Reading the acidic helix of Selenoprotein W with an antibody

A glutamate stands on a helix of our target, with two aspartates lined up on the turns beyond it and a glycine-containing loop just before the helix begins. The target is Selenoprotein W from Nitzschia inconspicua, or possibly one domain of it, and the binder is an antibody Fv. Every structure and outcome here is a computed prediction, not a laboratory measurement.

The target sequence: MTKLKVQVQYCGYGKYYRGLKKWLEEQPDLADQIEIEGVEDRGVTGNFEIRIGPDRKLIHSKRTRGQGRAESTQERAVIAELIQDYIDENQ

The starting antibody: VH: EVQLVESGGGLVQPDGSLRLSCAVSGYSITSGYSWNWIRQTPGKGLEWVASVSYRGRKFYNPSVKGRITISRDGSKNTFYLQMNSLRAEDTAVYYCAKVLSPDSGFALDVWGQGTLVTVSS VL: DIQLTQSPSSLSASVGDRVTITCRASKSDSEYLSYYLNWYQQKPGRAPKLLIYAASSLQSGVPSRFSGSGSGTDFTLTISSLQPEDFATYYCQQTGSDPWTFGQGTKVEIK

This is the structural model for those sequences.
């Protein structure tokens, strides 16, 4: 089974990216189904943007939706649930 | 229309236990949203206690973790708050509440009318 | 924890007055709180009622005399023309950081 690609695009928020990645990889219902990639922007962009799947569905956006840096566990959980919903819909 | 109704409040002794129920009508608690317990006292005001998501993920205020457990039963469309080792500071009106939508920043749009828990001194 | 401090704690006003209530967050990283800043109205013996979510979005069924604004650490609830049914306690809430927290409330009383 090909793991679902989860891309986190960020600017200077590596601590928050690593925290989210670790937390998602600890979720039993996701750990073996996803592959998480971080892409750090070269300049100051304000991004913390999460896209999933081959269609690059945007599920989280700091820049365009005003969402955060995935610091809270409830924000992380929404991200995980949207990923799981995507997996269920496409399998 | 979604409605939430709390039950199970009452008078308990210190170190006692109590289970609160929140019966939900008009929407399946396993289909969406998160389902929450909020309590209110004159001294501390409104305090978030615990949440359970439609997929069963659970979240607790650190102030109550270890003593309080949230759970749900999808077949009864009901979620619960199990409260153990009760203390005077747990005396409050307990509300259950629903998050408006995933895109609403976790705002709580539907609330029950509340149930009073009194921990005797 | 993010502490929310509302100002004033109470106020007296007359029907028709413009009322402004502020909510100040203890943390300065405020651009994320706009999405997570909510306002509630509570009358005695009743549950809170959602008025405003995401700092400025009006909840369905809430009169247009209610509005929310703010950014940074400072947020405002405004009632443009106070009505008799608006005498209540108002709370702000943040959900952008663990744990979720509420302001201490602002009681709006009849003058």
């Amino acid at each position: 089974m090909t793991k679902l690609k989860v891309q986190v695009q960020y600017c200077g928020y590596g601590k928050y990216y690593r925290g989210l990645k670790k937390w998602l990889e600890e979720q039993p219902d996701l750990a073996d189904q996803i592959e998480i990639e971080g892409v750090e922007d070269r300049g100051v962009t304000g991004n913390f943007e999460i896209r999933i799947g081959p269609d690059r569905k945007l599920i989280h956006s700091k820049r365009t939706r005003g969402q955060g840096r995935a610091e809270s566990t409830q924000e992380r959980a929404v991200i995980a649930e949207l990923i799981q919903d995507y997996i269920d819909e496409n399998q | 229309e979604v409605q939430l109704v709390e039950s199970g409040g009452g008078l308990v002794q210190p170190d006692g236990s109590l289970r609160l129920s929140c019966a939900v009508s008009g929407y399946s608690i396993t289909s969406g949203y998160s389902w929450n317990w909020i309590r209110q006292t004159p001294g501390k005001g409104l305090e978030w206690v615990a949440s359970v998501s439609y997929r069963g993920r659970k979240f607790y205020n650190p102030s109550v973790k270890g003593r309080i457990t949230i759970s749900r039963d999808g077949s009864k469309n009901t979620f619960y708050l199990q409260m153990n080792s009760l203390r005077a500071e747990d005396t409050a009106v307990y509300y259950c509440a629903k998050v408006l939508s995933p895109d609403s920043g976790f705002a709580l749009d539907v609330w029950g009318q509340g149930t009073l828990v009194t921990v005797s001194s | 924890d993010i502490q929310l401090t509302q100002s004033p704690s109470s106020l007296s006003a007359s029907v028709g007055d413009r009322v402004t209530i502020t909510c100040r967050a203890s943390k300065s990283d405020s651009e994320y709180l706009s999405y997570y800043l909510n306002w509630y109205q509570q009358k005695p013996g009743r549950a809170p009622k959602l008025l405003i979510y995401a700092a400025s979005s009006l909840q369905s069924g809430v009169p247009s005399r209610f509005s929310g604004s703010g950014s940074g650490t400072d947020f405002t609830l405004t009632i443009s023309s106070l009505q008799p049914e608006d005498f209540a306690t108002y709370y702000c809430q943040q959900t952008g950081s663990d744990p979720w927290t509420f302001g201490q409330g602002t009681k709006v009383e009849i003058k």

Numbering runs sequentially along each chain. Antibody residues carry VH or VL, and unlabelled residues belong to the target. At the outset, VH faces the helix from T73 to D88, including that glutamate, E81, while VL covers the preceding loop and the helix's first turn. We compare each mutant with the template, meaning the best design so far.

Under VH R57F + VH F106L + VL Y32F, interaction with the target is predicted to be disfavoured. VH R57 forms salt bridges with target D29 and E81; phenylalanine rests against W23, A77, A80 and E81 but cannot pair with a charge. VH L106 only grazes the Q74 and V78 surface that the ring covered, and VL F32 lacks the hydroxyl that bonded to Y13 and K62. Any of these losses could matter.

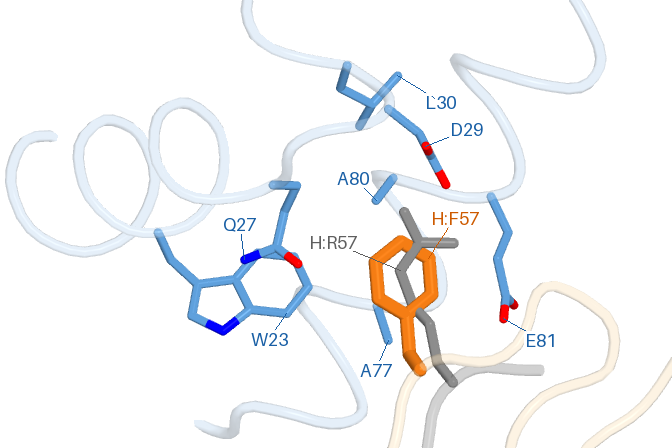
VH R57F near target W23, D29 and E81, with the old side chain gray, the new one orange and target residues blue. The close-ups each come from a single predicted structure, whose polar contacts are dashed; the text follows the consensus of the predictions, so the two can differ.

In complex with the target, VH F106L + VL Y32W + VL Y36R + VL G96S sharply reduces predicted affinity. The model cannot place this antibody reliably, so we can only consider what is removed. Besides the aromatics at VH 106 and VL 32, that includes VL Y36, which ties loop to helix through hydrogen bonds to the G68 backbone and E75.

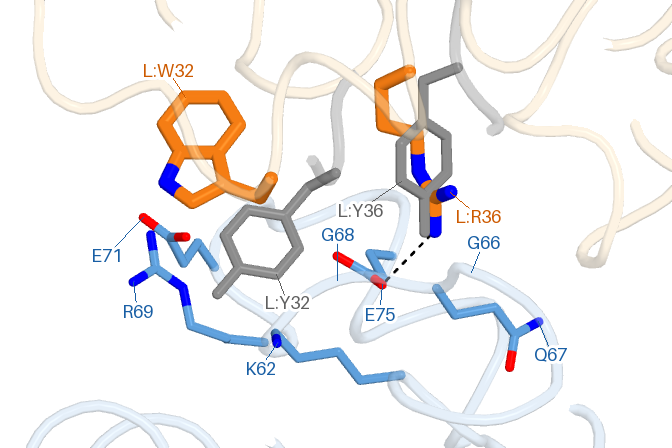
VL Y32W + VL Y36R beside target K62, G68, R69 and E75.

As for VH R57K + VL D29E, the antibody ends up binding much worse in the model. Lysine keeps the charge, yet lies against W23 and A77 without arginine's salt bridges. VL 29 remains at the fringe, near R69. Arginine's longer reach and forked tip may be what this spot needs, though neither change is tested alone.

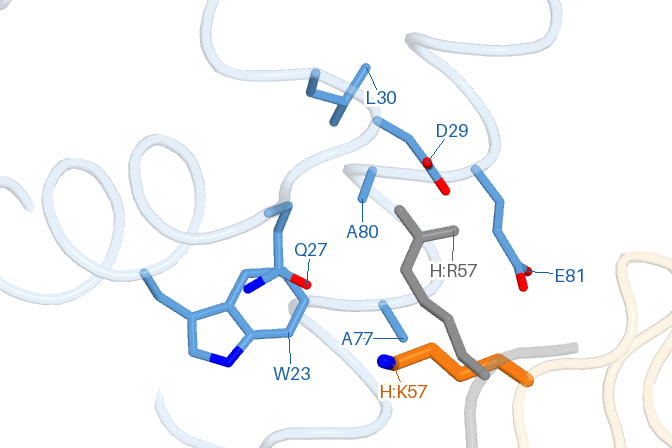
VH R57K near target W23, D29, A77 and E81.

The mutant VH F106P + VL Y32W + VL Y36F behaves as a severely compromised binder in the prediction. No dependable arrangement emerges. Proline offers little to replace the ring over Q74, E75 and V78, and phenylalanine cannot make the hydrogen bonds of VL Y36, so both are plausible culprits.

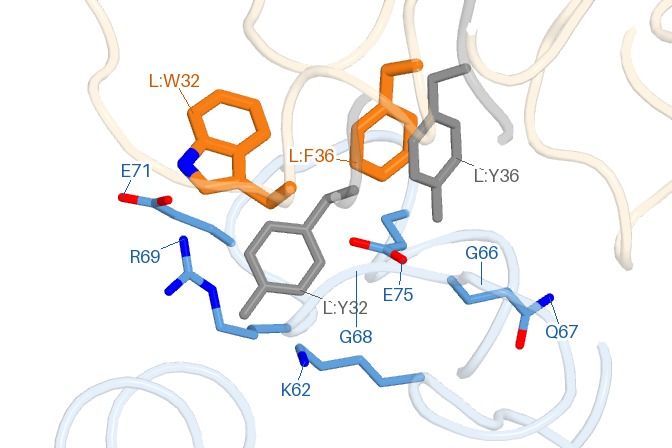
VL Y32W + VL Y36F beside target G68, R69 and E75.

Under VH Y54F + VH F106N + VL D98V, the computed interaction is strongly disfavoured, and the docking is again uncertain. In the template, VH Y54 hydrogen-bonds to D85, and VL D98 bonds to the side chain and backbone of T73. An aspartate suits the exposed backbone amides at a helix's start; valine offers them nothing. The VH 106 ring is also gone.

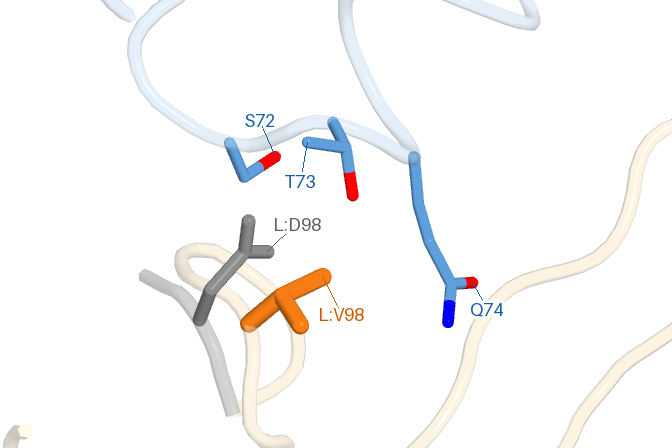
VL D98V laid onto the earlier design's pose, beside target S72, T73 and Q74.

For the complex, VH Y54D + VH R55G brings a large drop in expected affinity, with no trustworthy structure. VH R55 normally lies along E81 and Q84 and pairs with D85 and D88. Removing that positive charge while adding an acid next door probably sets the antibody against this negative stripe.

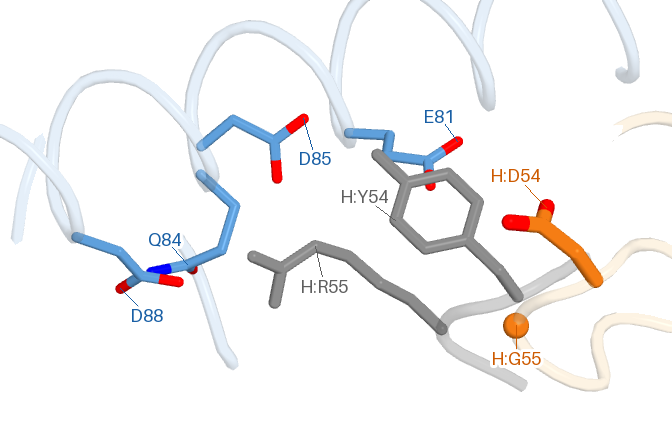
VH Y54D + VH R55G facing target E81, Q84, D85 and D88.

As for VH S53N + VL G96N, the antibody is predicted to bind better. VH N53 keeps serine's hydrogen bond to E81 and adds some packing. VL 96, formerly just brushing S72, now hydrogen-bonds to E71. That new link may help offset the bonds lost between VH R57 and target D29, and between VL Y32 and K62. Both changes enter the template.

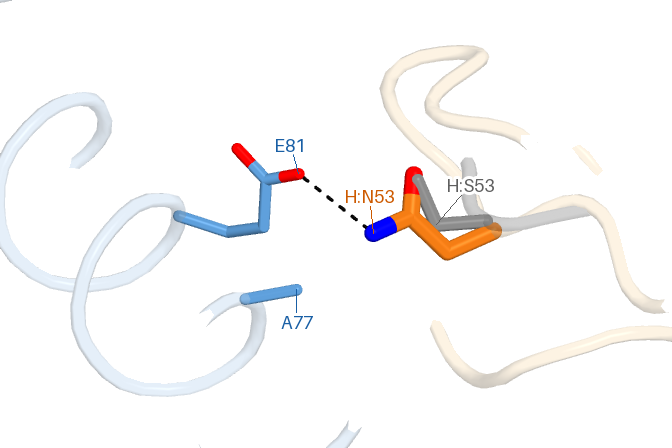
VH S53N beside target A77 and E81.

The mutant VH S34W + VH K58I + VL E31D + VL P99V behaves as an improved binder in the model. The serine in the first heavy-chain loop scarcely reached Q74, whereas tryptophan spreads across Q74, A77 and V78, a largely nonpolar patch suited to a broad ring. VL 31, without a stable partner in the template, now pairs with K62. VH 58 and VL 99 make no lasting contact before or after. Added packing and charge pairing are likely contributors, and all four changes go forward.

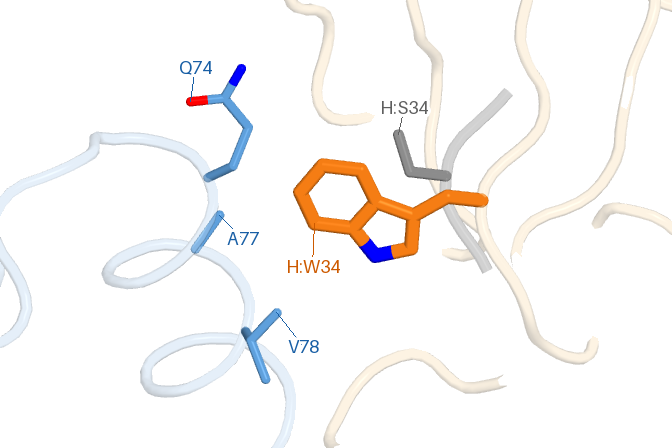
VH S34W against target Q74, A77 and V78.

Under VH W34M + VH R57N + VH F106K + VL Y32D, interaction is predicted to be heavily disfavoured. The model settles on no clear complex. The changes remove both rings over V78, the VH R57 bridge to E81, and the tyrosine lying on G68 and R69, so we cannot single out a cause.

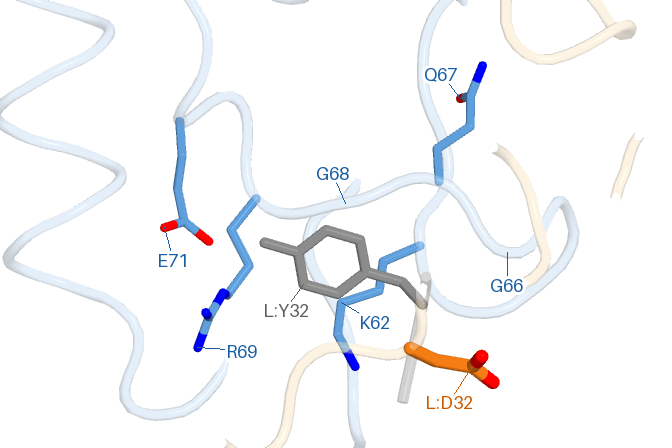
VL Y32D laid onto the earlier design's pose, near target G68, R69 and E71.

In the complex, VH N53S + VH Y54K + VL Y35P enhances predicted affinity. The restored serine still bonds to E81. Lysine turns tyrosine's hydrogen bond with D85 into a salt bridge, a natural fit for the acidic stripe. Proline stays against G66 and Q67, although it gives up tyrosine's contact with R65 and bond to Q67. Elsewhere, VL D29 picks up a salt bridge to K15. This mutant becomes the template.

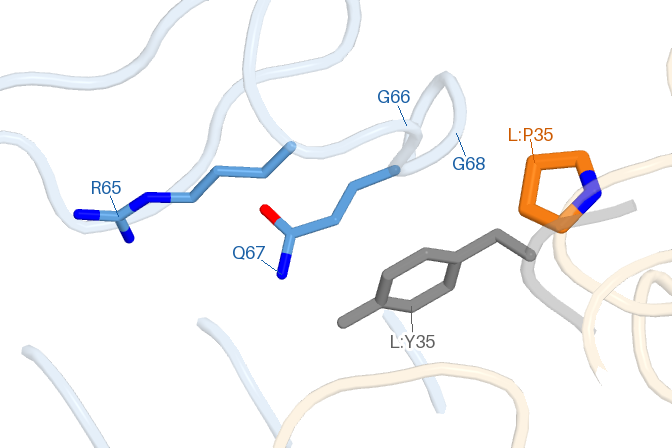
VL Y35P beside target R65, G66 and Q67.

As for VH F59L + VL N96M + VL D98N, modelled binding ends up worse. Leucine keeps T73 and A77 but loses Q74, and VH W34 slips off Q74 and V78. Methionine trades the hydrogen bond to E71 for a backbone link to S72. VL N98 still bonds to T73 but no longer to Q74. A looser grip near the start of the helix may explain the decline.

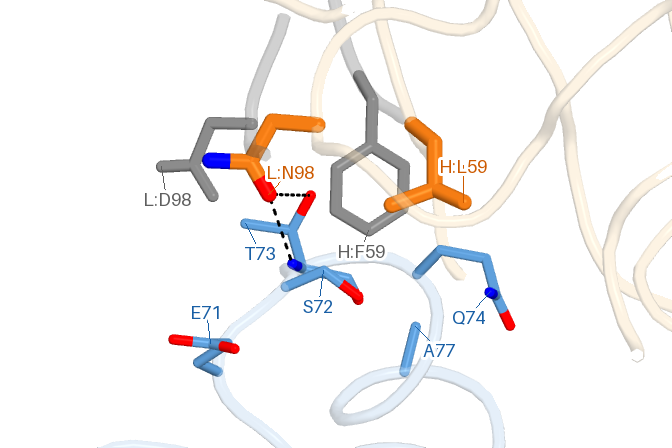
VH F59L + VL D98N around target T73, Q74 and A77.

The mutant VH R55Y + VL N96H + VL W100L behaves as a much weaker binder by prediction. Tyrosine still reaches D85 and D88, but with hydrogen bonds in place of salt bridges. Histidine loses E71, while leucine keeps tryptophan's contact with Q74. Since many contacts survive, the lost charge is a reasonable suspect.

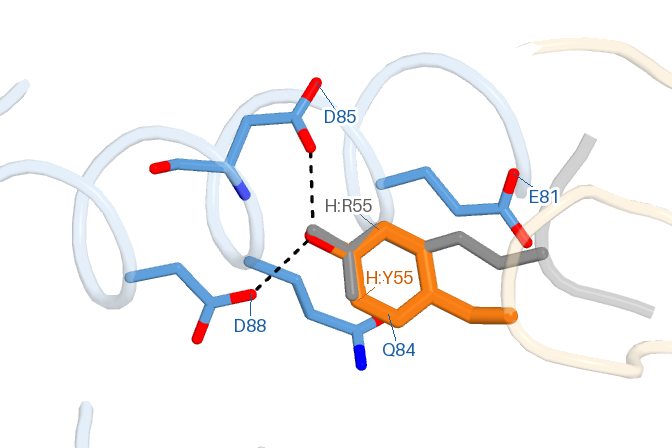
VH R55Y along target E81, Q84, D85 and D88.

Under VH K54M + VH R55N + VL P35Y, the expected interaction is disfavoured. Both neutral VH side chains touch E81 but abandon the aspartates, and VH R57 loses its bridge to E81. The returning VL tyrosine regains its bond to Q67, apparently too little to compensate.

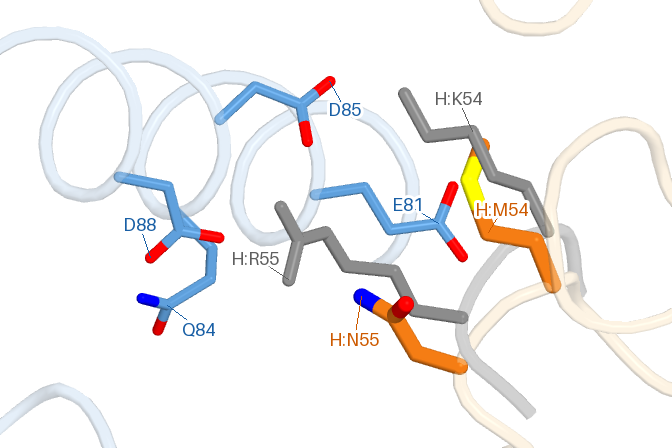
VH K54M + VH R55N facing target E81, D85 and D88.

For the complex, VH R55N + VH F106Y + VL S30P + VL S97H greatly reduces computed affinity. Asparagine again falls short of D85 and D88. Tyrosine at VH 106 retains only V78, suggesting that even an added hydroxyl fits poorly. Proline removes the VL S30 bond to E71, and VL 97 stays marginal.

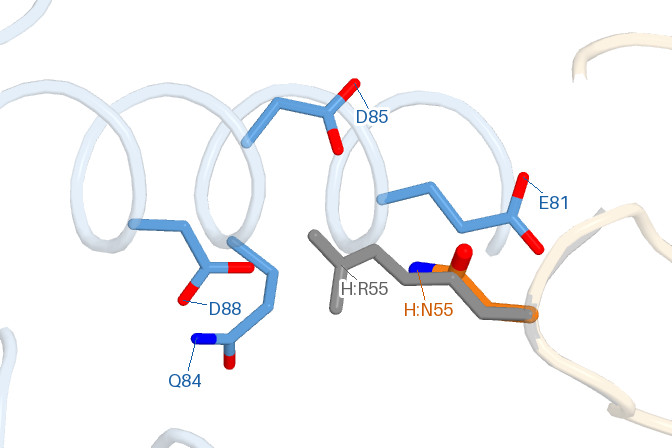
VH R55N near target E81, Q84, D85 and D88.

As for VH R57Q + VH F59S, the antibody is expected to bind far worse. Glutamine rests on A77 without bridging to E81. Serine gains a hydrogen bond to Q74 but uncovers T73 and A77, so a small polar group seems a poor substitute for the ring.

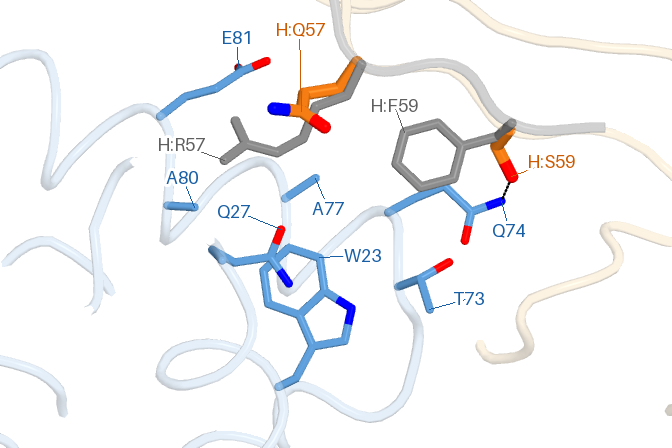
VH R57Q + VH F59S near target T73, Q74, A77 and E81.

The best design is therefore the template produced by VH N53S + VH Y54K + VL Y35P. Relative to the start, it carries VH S34W + VH Y54K + VH K58I + VL E31D + VL Y35P + VL G96N + VL P99V. It is predicted to bind far better, and its interface is modelled with confidence.

Its sequence: VH: EVQLVESGGGLVQPDGSLRLSCAVSGYSITSGYWWNWIRQTPGKGLEWVASVSKRGRIFYNPSVKGRITISRDGSKNTFYLQMNSLRAEDTAVYYCAKVLSPDSGFALDVWGQGTLVTVSS VL: DIQLTQSPSSLSASVGDRVTITCRASKSDSDYLSPYLNWYQQKPGRAPKLLIYAASSLQSGVPSRFSGSGSGTDFTLTISSLQPEDFATYYCQQTNSDVWTFGQGTKVEIK

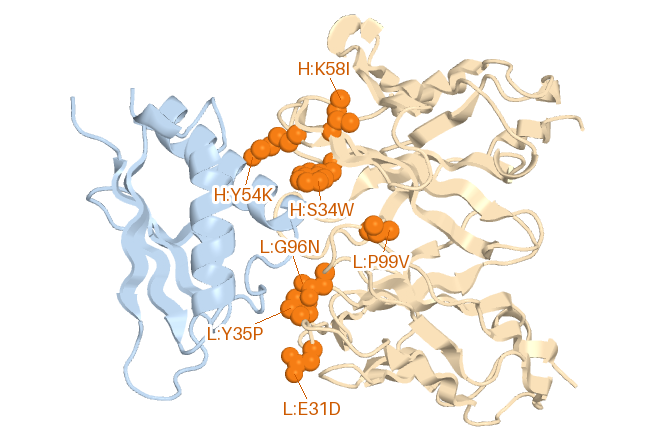
The whole final complex, with the target pale blue, the antibody pale orange and side chains that differ from the start as orange spheres.

So what does this target want? Bearing in mind that the changes always come in groups, the predictions favour long positive side chains against E81, D85 and D88: lysine at VH 54 and arginines at VH 55 and VH 57. They favour aromatic cover from T73 to V78, supplied by VH W34, VH F59, VH F106 and VL W100. Around the loop and the helix's first turn, they favour VL Y32 lying on G68 and R69, VL Y36 bonding to G68 and E75, VL S30 and VL N96 bonding to E71, and VL D98 holding T73. Aspartates at VL 29 and VL 31 meet K15 and R69 in the final model. What the predictions advise against is stripping positive charge from the helix-facing loop, shrinking the rings on the helix, or assuming that a close relative, such as lysine for VH R57 or tyrosine for VH F106, will do the same job.